The target is Veg protein from Bacillota.

Target sequence: MGEREELIRIRSALEKSVGQKVRLTAKKGRKKAVVRHGVIEETFPSIFTVKLDNTIEQLPSSSRRVSYSYTDILTKVIEIAKC

Starting binder sequence: NNEEVREILRDLKKLLKKAQGSPDDPEFIFNVMEKMIKSVDKLLSEAPDSKEAEKMRKELEKYKEQFKKLKKKYENQ

Folding the sequences together gives this model.
């Protein structure tokens, strides 16, 4: 009950932030954090998408979009900040 | 909760239609759909047995089949 209410609040905040430039810090593998910048693109009931800034010249265009679950924010697997 | 599952199923249907067209980024769309399918599977596995939950499980299985067929089609291109 409390977790669902918090997920609803996280989803609502992200819905209001579509188009917002953000910094995302994600833990990858055993001990590394990956920092990415992008724009919140679209929200769905359990996930949202981000269009990443093209900061690496060799990335193909199809790798410029990622998705995260709202649970990833709740559990701090991903941290998101406005920038 | 059954309303959350219904919303995900609606969006999954929408994404399946996008994938049947000529999407800009089909690999990304398939990754999104796969995450949605996993999320609904989890929610339905936690749901109490009911007629509505059973209907939603059948609907999910239909979308999973459509997803697999579309994914296979794109992998063969």
């Amino acid at each position: 009950m409390g977790e669902r209410e918090e997920l609803i609040r996280i989803r609502s905040a992200l819905e209001k932030s579509v188009g917002q430039k953000v910094r995302l810090t994600a833990k990858k593998g055993r001990k590394k954090a990956v920092v990415r910048h992008g724009v919140i693109e679209e929200t769905f009931p359990s996930i949202f998408t981000v269009k990443l800034d093209n900061t690496i010249e060799q990335l193909p265009s199809s790798s410029r979009r990622v998705s995260y679950s709202y649970t990833d924010i709740l559990t701090k697997v991903i941290e998101i900040a406005k920038c | 909760n059954n309303e959350e599952v219904r919303e995900i199923l609606r969006d999954l249907k929408k994404l399946l239609k996008k994938a049947q067209g000529s999407p800009d980024d089909p690999e990304f769309i398939f990754n999104v759909m796969e995450k949605m399918i996993k999320s609904v599977d989890k929610l339905l596995s936690e749901a109490p047995d009911s007629k509505e939950a059973e209907k939603m499980r059948k609907e999910l299985e239909k979308y999973k089949e459509q997803f697999k067929k579309l994914k296979k089609k794109y992998e063969n291109q």

All structures and binding outcomes here are computed predictions, untested by experiment.

## Positions 28 and 32

What does F28L+V32T do to the starting binder, our initial baseline? In helix 2, F28 rests against the target's T49, R65 and V66, and V32 against its I47.

Predicted affinity falls, and no reliable pose emerges. A smaller side chain and a more polar one may cover these target strands less well.

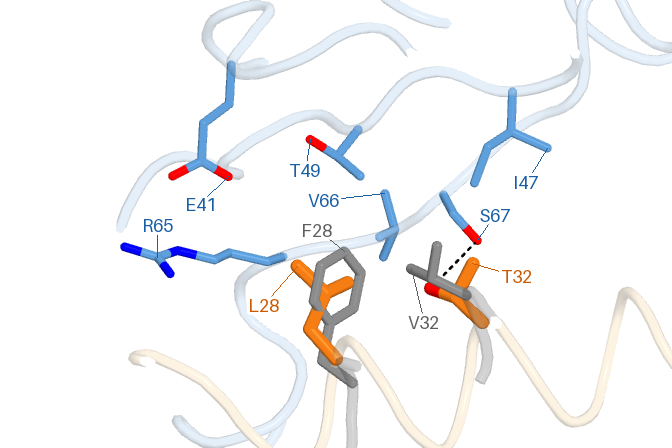
F28L+V32T near target I47, T49, R65 and V66, with old side chains gray, new ones orange and target residues blue. In every panel, a dashed line is a polar contact in that particular model; the text counts only contacts that most of the models share.

## Positions 15, 25 and 28

How does L15V+D25P+F28H fare? L15 has no steady target contact, loop residue D25 touches the target's S62, and F28 covers its T49, R65 and V66.

Predicted affinity falls, with docking left uncertain. Histidine may be too polar here, though the proline or valine could also be responsible.

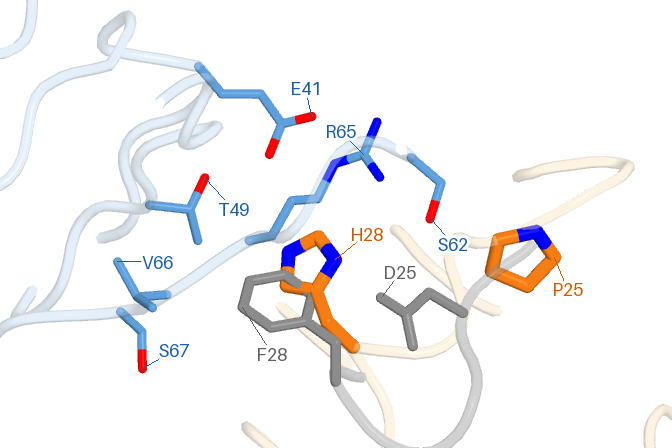
F28H and D25P near target T49, S62, R65 and V66.

## Position 35

What happens with K35Y? In helix 2, K35 hydrogen-bonds to the backbone and side chain of the target's S67.

This substitution lowers predicted affinity and yields no dependable pose. A rigid ring probably cannot reproduce the bonds of lysine's flexible, amine-tipped chain.

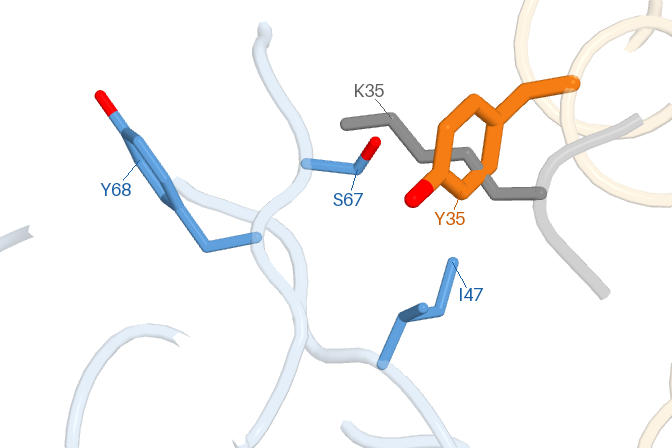
K35Y near target I47, S67 and Y68.

## Position 8

What comes of I8E? In helix 1, I8 leans on the target's P45.

Predicted affinity rises sharply, making this the baseline. E8 still touches P45, and now also lies against the target's S46, hydrogen-bonding to its backbone and side chain. The carboxylate likely satisfies loop donors that isoleucine cannot, outweighing D25's lost contact with target S62.

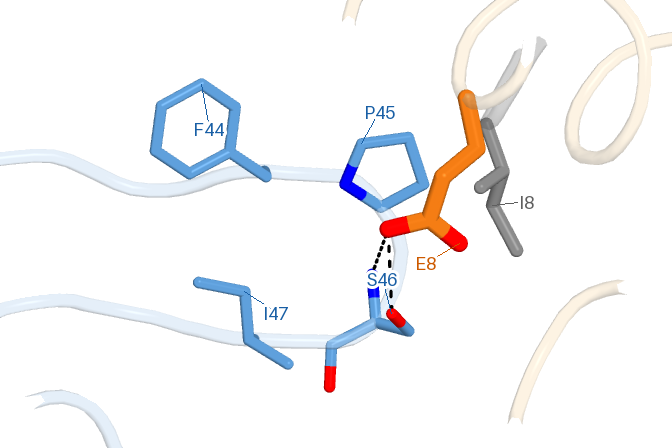
I8E near target P45 and S46.

## Positions 4, 11 and 32

What is the effect of E4Y+D11Q+V32W? In helix 1, E4 forms a salt bridge with the target's R4 and D11 touches its F44, while V32 meets its I47.

Predicted affinity falls steeply, without a credible pose. Tyrosine cannot keep the salt bridge, and tryptophan may crowd the interface.

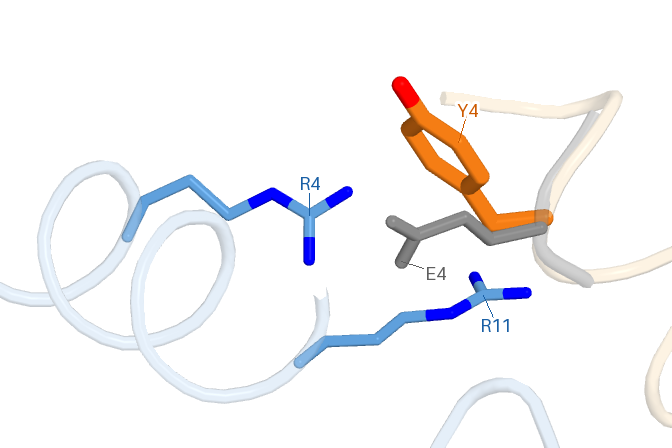
E4Y near target R4 and R11, overlaid on the baseline pose.

## Positions 25, 27 and 39

How does D25A+E27R+S39D compare? D25 grazes the target's R65, E27 has no steady partner, and S39 just reaches the target's S46.

The result is a large fall in predicted affinity and no trustworthy pose. Such light original contacts do not explain it.

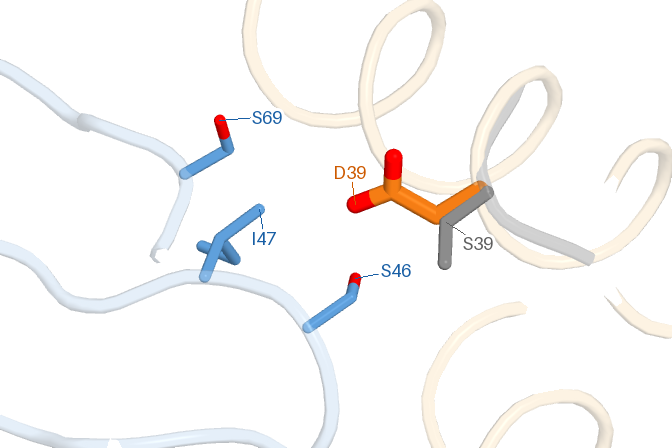
S39D near target S46, I47 and S69, overlaid on the baseline pose.

## Positions 25 and 28

What does D25L+F28L bring? D25 brushes the target's R65, and F28 spans its T49, R65 and V66.

Predicted affinity falls far, and the pose is unresolved. Both variants carrying F28L lose ground, hinting that the broad ring matters, though neither isolates it.

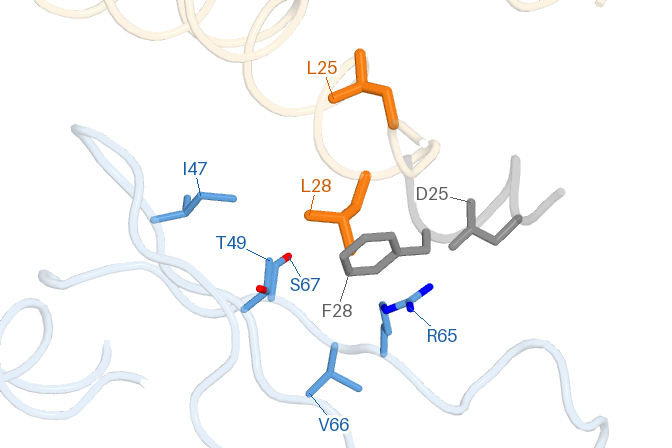
F28L+D25L near target T49, R65 and V66.

## Back to positions 28 and 32

What about F28Y+V32N? F28 sits on the target's T49, R65 and V66, and V32 on its I47.

Predicted affinity falls markedly. Both new residues retain those contacts, and N32 adds a hydrogen bond to the target's S67, but E8 stops nestling against target S46. Burying polar groups may cost more than the bond repays.

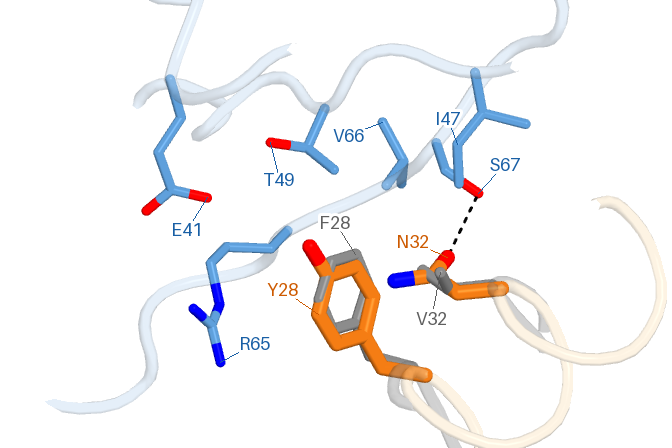
F28Y+V32N near target I47, T49, R65, V66 and S67.

## Positions 4 and 25

Where does E4Q+D25M lead? E4 pairs with the target's R4, while D25 skims its R65.

Predicted affinity falls. Q4 touches the target's P45 instead, M25 finds no steady partner, and E8 fits less closely against target S46. Removing acids near arginines is a plausible cause.

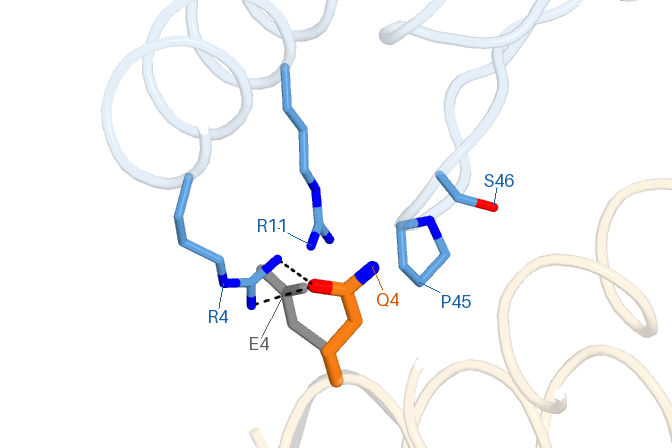
E4Q near target R4, R11 and P45.

## Positions 4, 8 and 11

How does the binder respond to E4R+E8Q+D11E? E4 bridges to the target's R4, E8 touches its P45 and bonds to its S46, and D11 meets its F44.

A steep fall in predicted affinity follows, with no convincing pose. The new arginine may repel the target's R4, and neutral Q8 may accept hydrogen bonds less strongly.

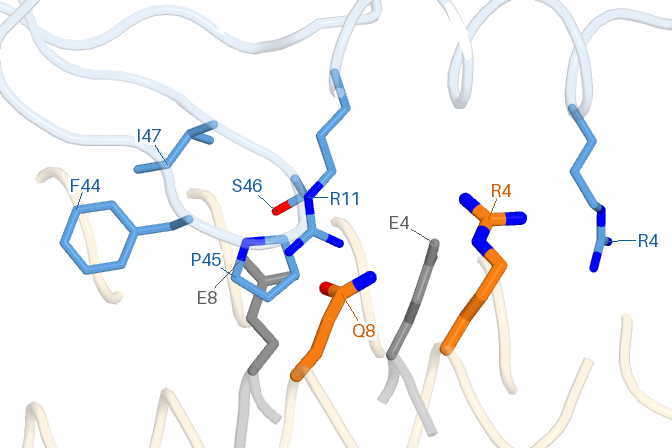
E8Q and E4R near target R4, R11, P45 and S46.

## Positions 11 and 25

What results from D11A+D25E? D11 lies against the target's F44, and D25 hardly reaches its R65.

Predicted affinity rises, and this variant becomes the baseline. A11 keeps the F44 contact, while E25 forms a salt bridge with the target's R65. Glutamate's longer reach and the removal of charge beside an aromatic ring could both help.

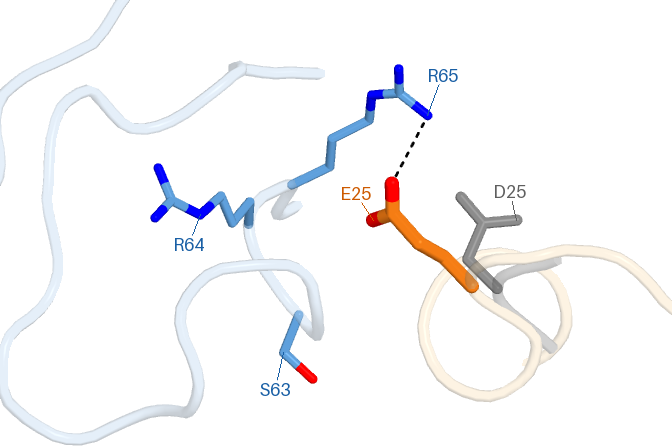
D25E near target S63, R64 and R65.

## Positions 27 and 35

What does E27Q+K35R change? E27 lacks a steady partner, while K35 touches the target's I47 and hydrogen-bonds to its S67.

Predicted affinity falls heavily. Q27 remains unengaged; R35 keeps the S67 bonds, touches the target's Y68 and forms a salt bridge with its D72, but leaves I47. Binder M36 also loses I47, E8 loosens against target S46, A11 shifts from target F44 to P45, and L15 reaches F44. This rearrangement may outweigh the new bridge.

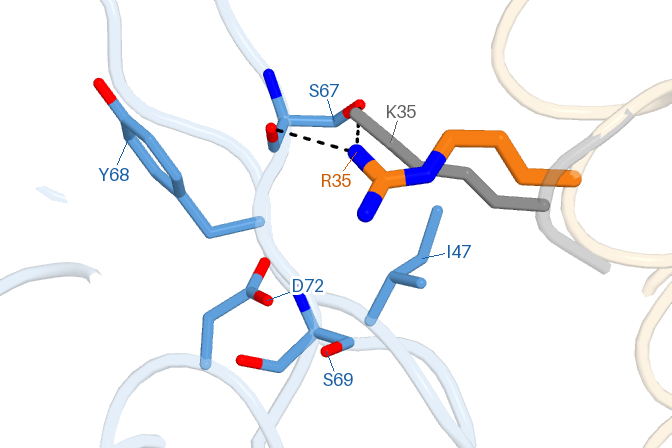
K35R near target I47, S67, Y68 and D72.

## Positions 11, 25 and 28

How does A11L+E25H+F28Y turn out? A11 touches the target's F44, E25 pairs with its R65, and F28 covers its T49, R65 and V66.

Predicted affinity falls sharply, leaving the pose in doubt. Losing the charge pair may hurt, as may extra bulk at 11 or the hydroxyl at 28.

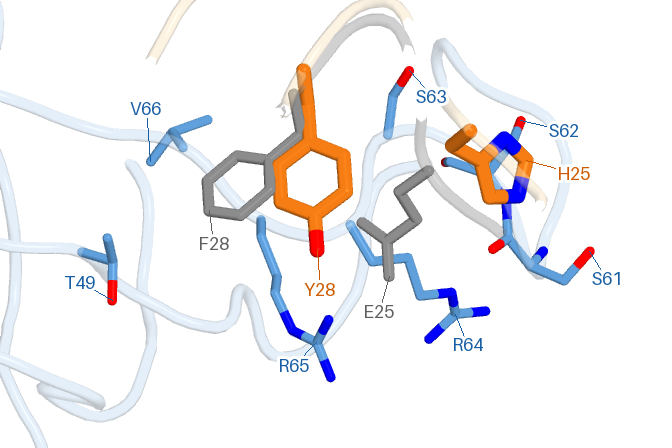
F28Y and E25H near target T49, R65 and V66, overlaid on the baseline pose.

## Position 7

What follows from E7F? In helix 1, E7 forms a salt bridge with the target's R11 and touches its P45.

Predicted affinity falls. F7 retains the P45 contact and K35 settles against target S67, but the bridge is gone, suggesting that charge matters more here than nonpolar surface.

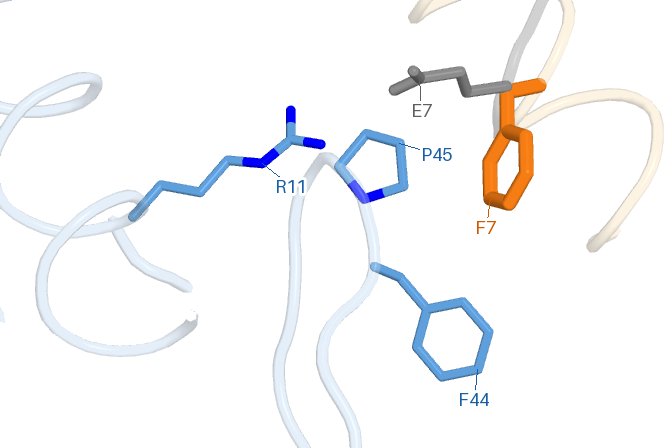
E7F near target R11, F44 and P45.

## Positions 1 and 25

How does N1G+E25K perform? N1 grazes the target's R4, and E25 bridges to its R65.

The pair lowers predicted affinity. G1 still grazes R4, K25 merely brushes the target's R64, and M36 loses target I47. Reversing the charge beside these arginines is the likelier cause.

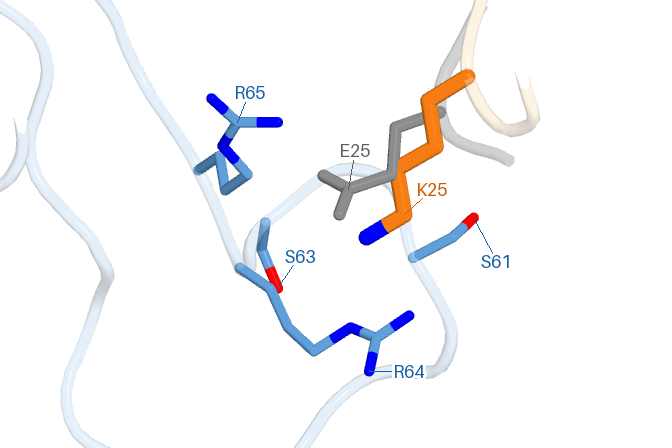
E25K near target R64 and R65.

## Positions 5, 15 and 65

What happens with V5I+L15F+E65K? The binder's V5 and L15 in helix 1, and E65 in helix 3, all lack steady target contacts.

Predicted affinity rises, giving a new baseline. F15 reaches the target's F44, and E25 gains a hydrogen bond to the backbone of its R65; binder I5 and K65 remain unengaged. Aromatic packing is a plausible contributor, though no variant isolates it.

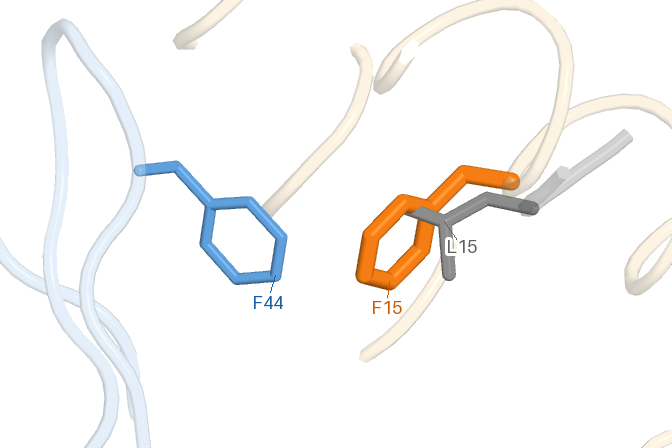
L15F near target F44.

## Positions 4, 15 and 39

What does E4S+F15Y+S39R do? E4 now forms salt bridges with the target's R4 and R11, F15 rests on its F44, and S39 skims its S46.

Predicted affinity falls substantially. S4 only grazes the target's P45, Y15 stays on F44, R39 presses against S46, and binder K14 pairs with target E42. These contacts probably cannot replace E4's bridges.

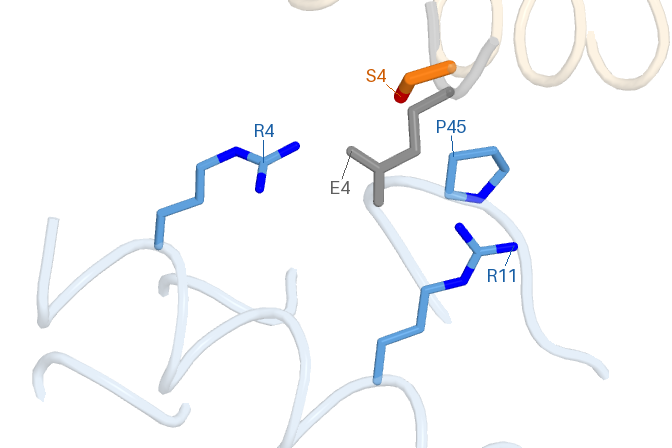
E4S near target R4, R11 and P45.

## What the predictions favor

The best design carries V5I+I8E+D11A+L15F+D25E+E65K, with a confidently modelled interface and predicted affinity far above the start.

Final binder sequence: NNEEIREELRALKKFLKKAQGSPDEPEFIFNVMEKMIKSVDKLLSEAPDSKEAEKMRKELEKYKKQFKKLKKKYENQ

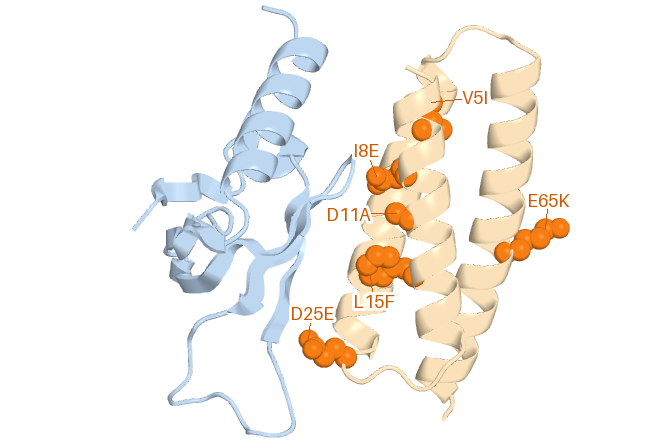
The final complex, with the target pale blue, the binder pale orange and side chains that differ from the start as orange spheres.

The predictions favor binder glutamates at 4 and 7 facing the target's R4 and R11, at 8 bonding to its S46, and at 25 reaching its R65. They also favor nonpolar cover: A11, F15 and M36 on the target's F44, V32 and M36 on its I47, and F28 across its T49, R65 and V66. Flexible K35 supplies a hydrogen bond to target S67. At the edge, binder N1 bonds to target R4, and binder K42 pairs with target E3.

The predictions disfavor neutralizing or reversing those acids, replacing F28 or K35 even with similar residues, and making position 32 polar or bulky. Support is most direct at binder positions 7, 8 and 35, where single substitutions isolate the effect.